Student: The target is the light-independent protochlorophyllide reductase subunit B-like C-terminal domain-containing protein from Bacillales, possibly just one domain of it: MKWQDESAQLLDELMKPLPVFVRPMAKKSIKSKVEQVAQQAGAEEVNKDHVVRGYIMAAPDKSRAVTALEANQIDLSPYADLLK

The starting binder is a nanobody, numbered sequentially along its chain: QVQLVESGGGLVQAGGSLRLSCAASGRTSSILQMGWFRQAPGKEREFVAAIEWTDGDTYYADSVKGRFTISRDNAKNTVYLQMNSLKPEDTAVYYCAALTPKGGITGFDNFKIYWGQGTQVTVSS

Folding the sequences together gives this model.
Amino acid sequence: MKWQDESAQLLDELMKPLPVFVRPMAKKSIKSKVEQVAQQAGAEEVNKDHVVRGYIMAAPDKSRAVTALEANQIDLSPYADLLK
Amino acid sequence: QVQLVESGGGLVQAGGSLRLSCAASGRTSSILQMGWFRQAPGKEREFVAAIEWTDGDTYYADSVKGRFTISRDNAKNTVYLQMNSLKPEDTAVYYCAALTPKGGITGFDNFKIYWGQGTQVTVSS
């Protein structure tokens, strides 16, 4: 599935807090969820909204996800229902 | 559960080579990635190299790129570290690591790491 450049960049930035040993597998897991979100939305390519939604949905700890997203200057107000 | 057994450590002169092996047993069908870390006296354990189990993609610490090669034999559930052009700075206990999925949720990555007992590598000048 095709990804916008800024979406691929955001995913890479979200991986940086993770230990090097786990980044490849974590990235694959999150990428799979993001593509599911994009497909369910009927999208032809992955945008940043899909990345944020998939990342939150894959995160085992929502507070860490919030911290990482805020560090990347993401406005979280559209995602309040996913963060409950 | 996964058990990891390292072998191949020893004493070698600078410029020499060693090959480490790590055999995995137990619930090995869940292994996603295997790799090597090392710990020198008085230092923290540091990442050396990793290989993804299915895709075979490899990753190296900058300090070992071009000198060390990680490889795998999936049929034997074994990972190897070929260490060439060894330096005294490579002296450490080398630990094998295996990454598996985790059933419970801790942290973001949702994975578990299993460790071997370590094998000593000593590089004399």

How does it sit?

Tutor: Every structure and effect here is computed, with no experimental confirmation. The nanobody covers a largely helical, hydrophobic patch. The target's F21 lies among binder residues Q33, F37, F47, A50, A97, L99 and I113. In CDR3, F108 and F111 touch neighboring nonpolar surface, while E52 and D55 in CDR2 form salt bridges with the target's K28. This is our template until a mutant outperforms it.

Student: Is L99→W, in CDR3, an improvement?

Tutor: No, it's predicted to be a large step backward. L99 rests against the target's F21, V22 and M25, whereas the mutant has no reliable pose. Tryptophan is probably too bulky here.

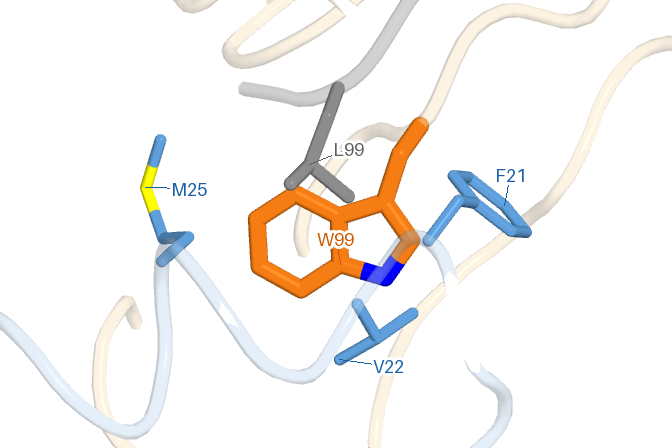
L99→W beside target F21, V22 and M25, with the old side chain gray, the new one orange and target residues blue. The close-ups each come from a single predicted structure, whose polar contacts are dashed; the discussion ignores those that don't recur across predictions.

Student: How does D109→Q, also in CDR3, bind by comparison?

Tutor: About as well as the template, in the prediction. D109 has no consistent contact, while glutamine meets the target's A59, P60, D61 and R64, with hydrogen bonds to the last two. Binder D57 also gains a salt bridge to K28. But L99, F108 and F111 lose some packing, which may cancel the gains. The template stays.

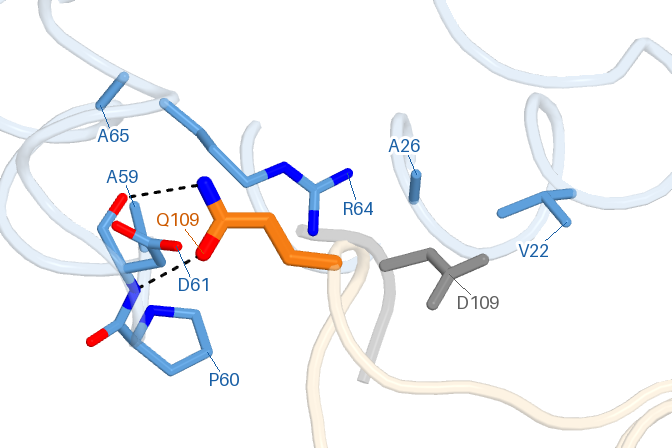
D109→Q with target A59, P60, D61 and R64.

Student: Would K112→R mature affinity?

Tutor: No, predicted affinity stays flat, so we keep lysine. Both side chains are positive, and neither steadily touches the target from this CDR3 position.

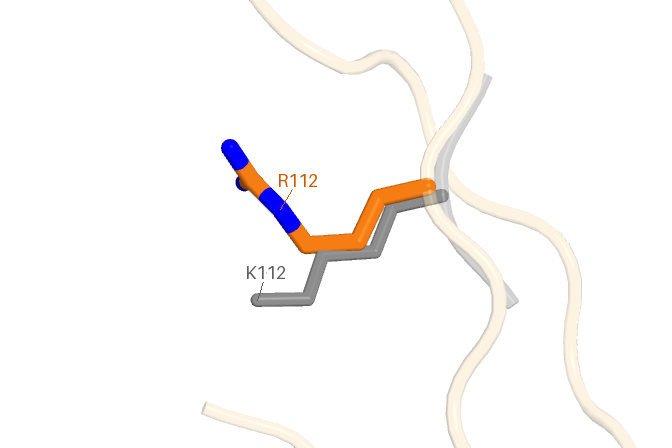
K112→R, with no target residue close enough to draw.

Student: Do A98→V, L99→V and F108→M together improve on the template?

Tutor: No, they're a predicted step backward, with no dependable pose. A98 only grazes the target's F21, but L99 packs against it, and F108 spans the target's L18, I30, Y55, A59 and P60. Trimming both may loosen CDR3's hold, though no single substitution can be blamed.

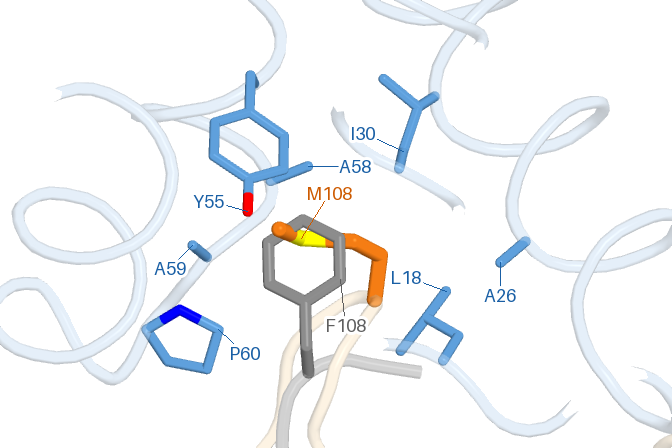
F108→M among target L18, I30, Y55, A59 and P60.

Student: How does the F111→T mutant compare?

Tutor: It's expected to bind more weakly, and its placement is uncertain. F111 covers the target's V22, M25 and A26, a nonpolar surface that a short, polar threonine probably covers poorly.

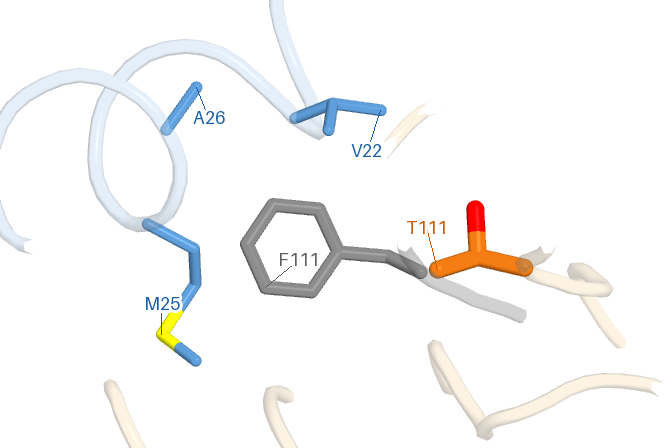
F111→T near target V22, M25 and A26.

Student: Is L99→F affinity-maturing?

Tutor: No, it sharply erodes predicted affinity, leaving no trustworthy pose. As with tryptophan, a rigid ring may not fit where leucine nestles against the target's F21, V22 and M25.

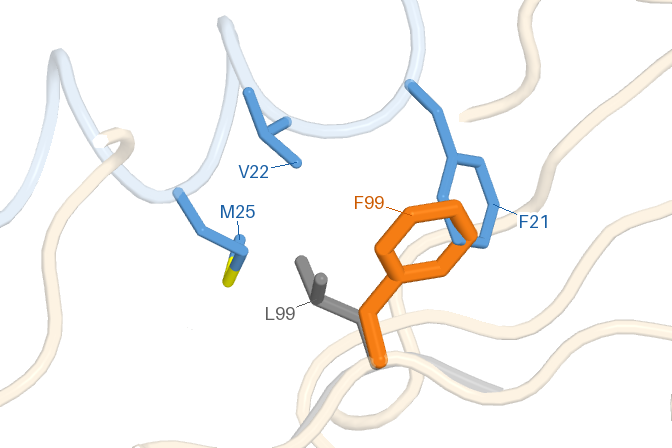
L99→F laid onto the earlier pose, beside target F21, V22 and M25.

Student: Is F111→L an improvement?

Tutor: No, it's a modelled step backward, without a settled pose. Leucine is hydrophobic, but may lack the reach to replace the ring on the target's V22, M25 and A26.

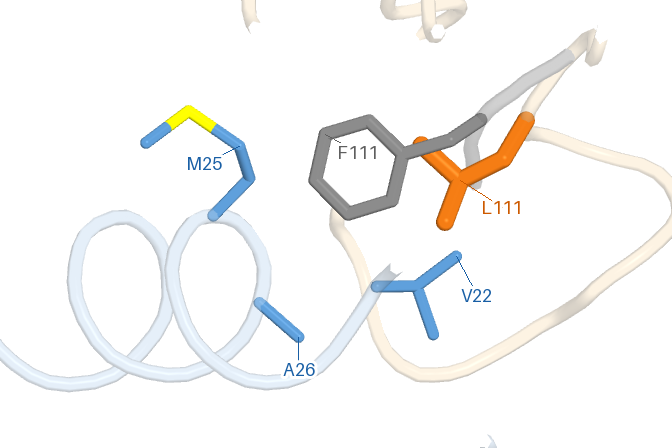
F111→L laid onto the earlier pose, near target V22, M25 and A26.

Student: How does a mutant with L32→I, I105→Y and F108→M bind?

Tutor: More weakly, the prediction says, and with no clear placement. L32 in CDR1 touches the target's M25, I105 in CDR3 has no lasting contact, and F108 has a broad footprint. Both mutants containing F108→M fare worse, which is suggestive, but neither isolates it.

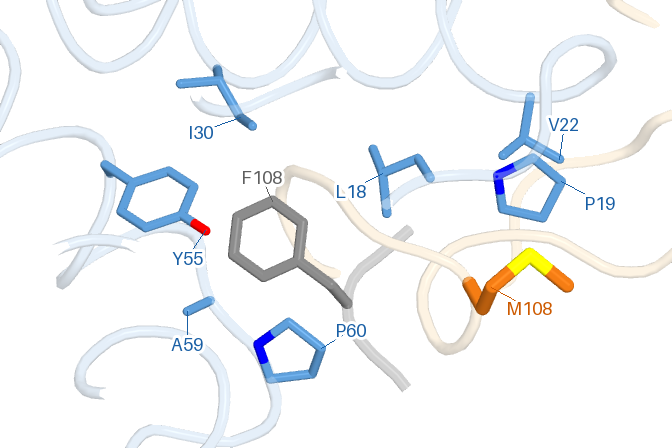
F108→M laid onto the earlier pose, among target L18, I30, Y55 and P60.

Student: Would F111→I mature affinity?

Tutor: No, computed affinity drops steeply, and no reliable pose emerges. Isoleucine branches close to the backbone and probably can't stretch across the target's V22, M25 and A26 as phenylalanine does.

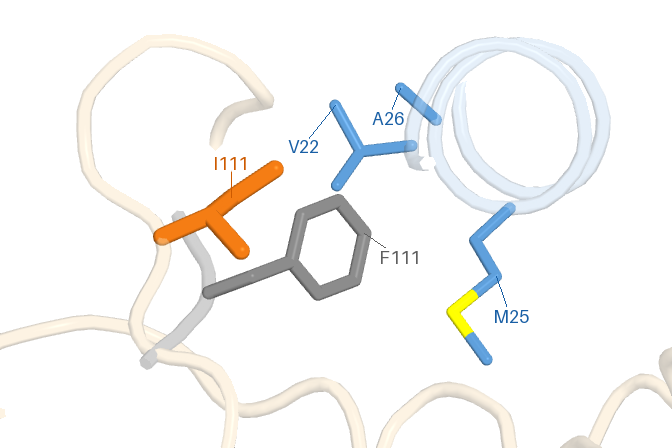
F111→I near target V22, M25 and A26.

Student: Does F111→G beat the template?

Tutor: No, it's predicted to fall far behind, with its pose unresolved. Glycine leaves no side chain for that same surface and may also make CDR3 floppier.

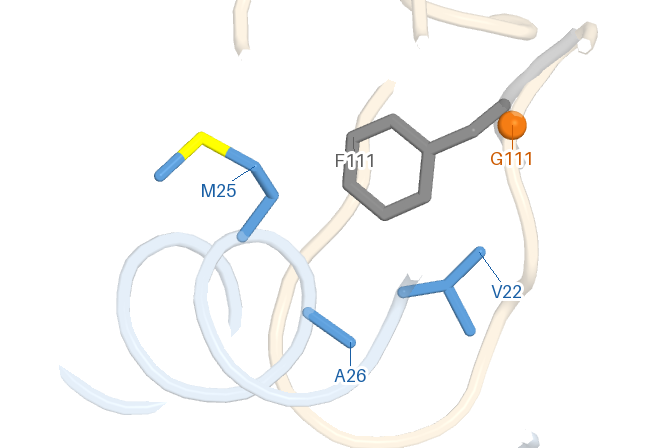
F111→G laid onto the earlier pose, near target V22, M25 and A26.

Student: How does Q33→L, in CDR1, compare?

Tutor: It's predicted to bind more tightly and becomes the template. Glutamine touches the target's F21 and hydrogen-bonds to its backbone. Leucine gives up that bond but contacts F21, P24 and M25, so nonpolar packing seems worth more here. The target's K28 also gains packing from binder E52 and a salt bridge from D57.

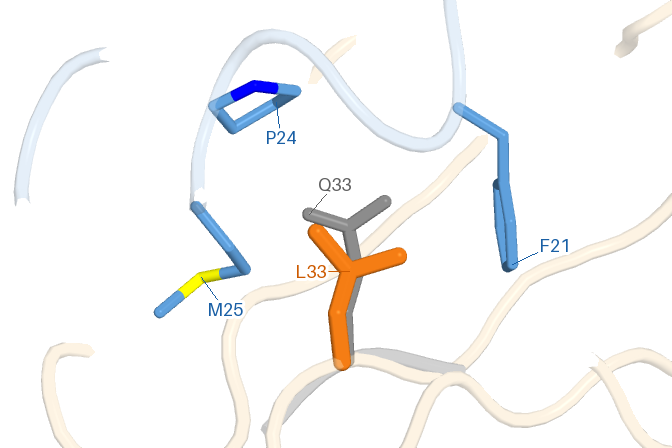
Q33→L against target F21, P24 and M25.

Student: Is A98→L affinity-maturing on that template?

Tutor: No, it erodes predicted affinity. Like alanine, leucine merely brushes the target's F21. Meanwhile E52 loses its packing on K28 and F111 its contact with A26, so the added bulk may shift the binder's loops.

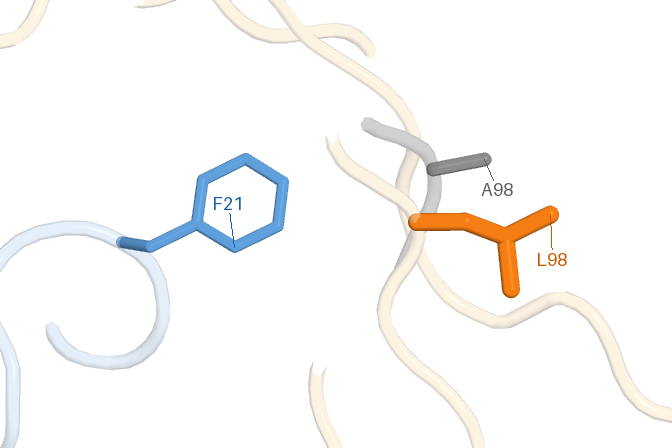
A98→L near target F21.

Student: Is L33→F an improvement?

Tutor: No, it's a large computed setback, with no convincing pose. The space leucine fills against the target's F21, P24 and M25 is probably too tight for a ring.

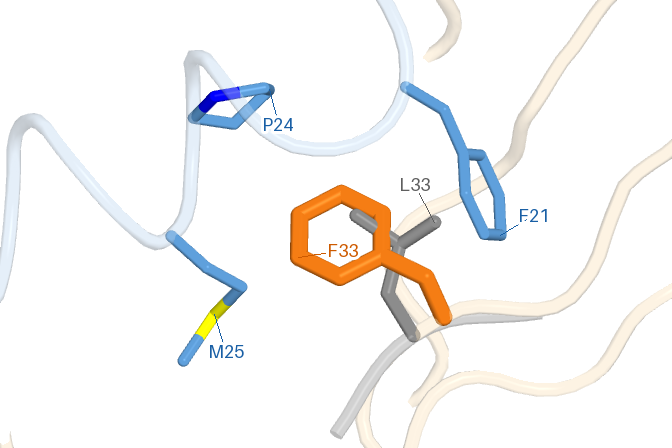
L33→F beside target F21, P24 and M25.

Student: How does the I105→K mutant bind?

Tutor: More tightly, as modelled, so it becomes the template. Neither residue holds a steady contact with the target, and the contacts don't explain the gain.

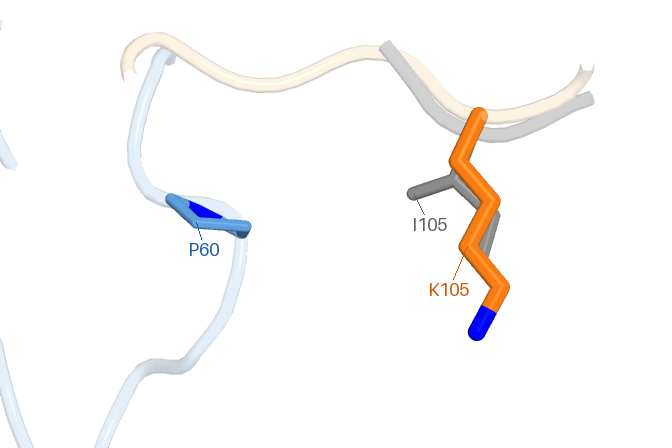
I105→K with target P60.

Student: Would G103→E, D109→Q and F111→M together mature affinity?

Tutor: Yes, predicted affinity rises, and all three enter the template. Position 103 in CDR3 makes no stable contact either way. In the outgoing template, D109 touches the target's L18 and forms a salt bridge with R64. Glutamine instead lies against A59, P60, D61 and R64, hydrogen-bonding to the backbone of D61.

M111 keeps only M25 of phenylalanine's partners, perhaps reaching it because methionine is long and flexible. Binder L33 loses P24, and F108 loses P60 and a backbone hydrogen bond with A58. Credit belongs to the set, since D109→Q alone is neutral on the starting design and the others are never isolated.

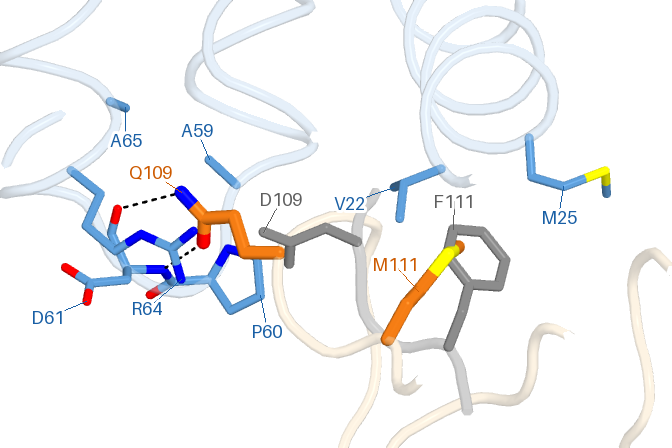
D109→Q and F111→M with target M25, A59, P60, D61 and R64.

Student: Does G107→I, in CDR3, improve on that?

Tutor: No, it's predicted to be far worse, with no dependable placement. G107 just skims the target's A58 and P60. Isoleucine may crowd them or hinder a bend that glycine allows.

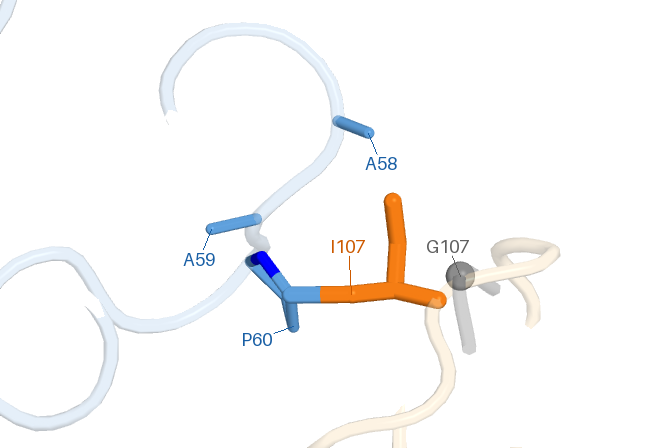
G107→I beside target A58, A59 and P60.

Student: How does the mutant with F108→V, Q109→R and I113→M bind?

Tutor: Much more weakly by prediction, and its pose is uncertain. F108 now contacts the target's L18, A26, I30, Y55, A58 and A59, Q109 bonds to D61, and I113 touches F21. Valine could leave a hollow and arginine could repel the target's R64, but the effects can't be separated.

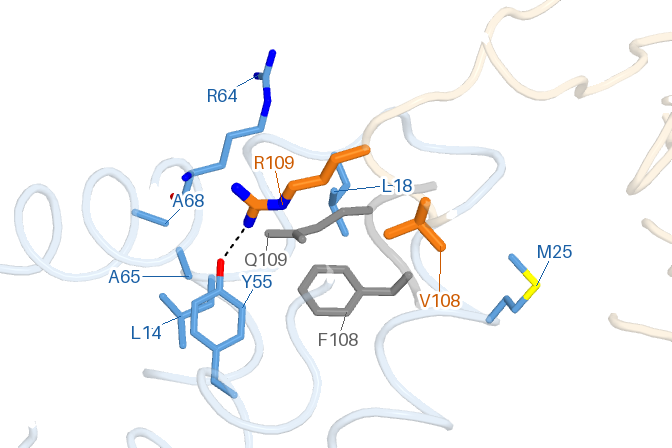
F108→V and Q109→R with target L18, Y55 and R64.

Student: Would Y59→E, in CDR2, mature affinity?

Tutor: No, expected affinity falls sharply, and no firm pose remains. The binder's Y59 lies against the target's P24. Aromatic rings pack well on proline, and a charged glutamate is probably a poor substitute.

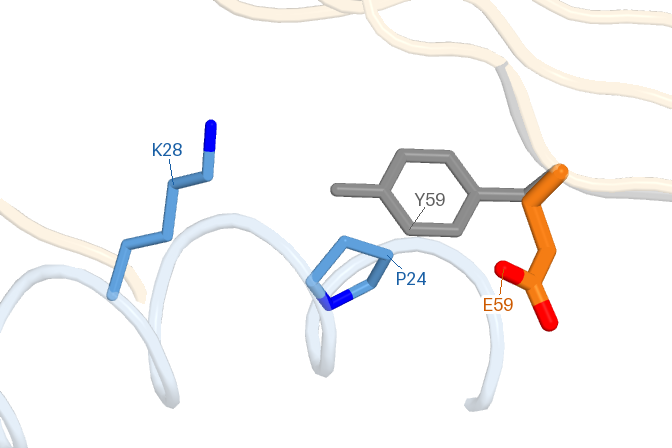
Y59→E laid onto the earlier pose, near target P24 and K28.

Student: Which design is best overall?

Tutor: The one carrying Q33→L, G103→E, I105→K, D109→Q and F111→M. It is predicted to bind far better than the start, with a confidently modelled interface: QVQLVESGGGLVQAGGSLRLSCAASGRTSSILLMGWFRQAPGKEREFVAAIEWTDGDTYYADSVKGRFTISRDNAKNTVYLQMNSLKPEDTAVYYCAALTPKEGKTGFQNMKIYWGQGTQVTVSS

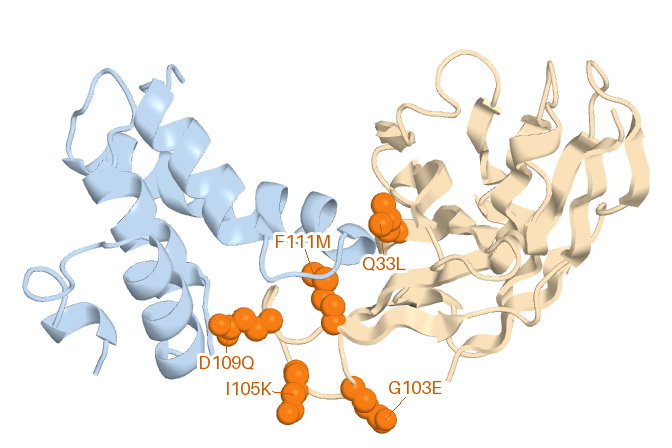
The final complex, with the target pale blue, the binder pale orange and side chains that differ from the start as orange spheres.

Student: What does this target want from a binder?

Tutor: The predictions favor a snug hydrophobic enclosure for its F21 and M25. That means leucine at binder positions 33 and 99, supported by L32, F37, F47, A50, A97 and I113. They favor keeping Y59 on the target's P24 and F108 in the patch around L18, I30 and Y55, though F108 is only ever changed in combination. Position 111 suits a long nonpolar side chain: phenylalanine, or methionine alongside E103 and Q109.

At the edges, the best design sets acidic E52, D55 and D57 around the target's K28, and Q109 against its A59 to R64 stretch. Lysine at 105 is favored for reasons unclear. The predictions argue against aromatic rings at 33 and 99, added bulk at 98 and 107, glycine or short branched residues at 111, and glutamate at 59.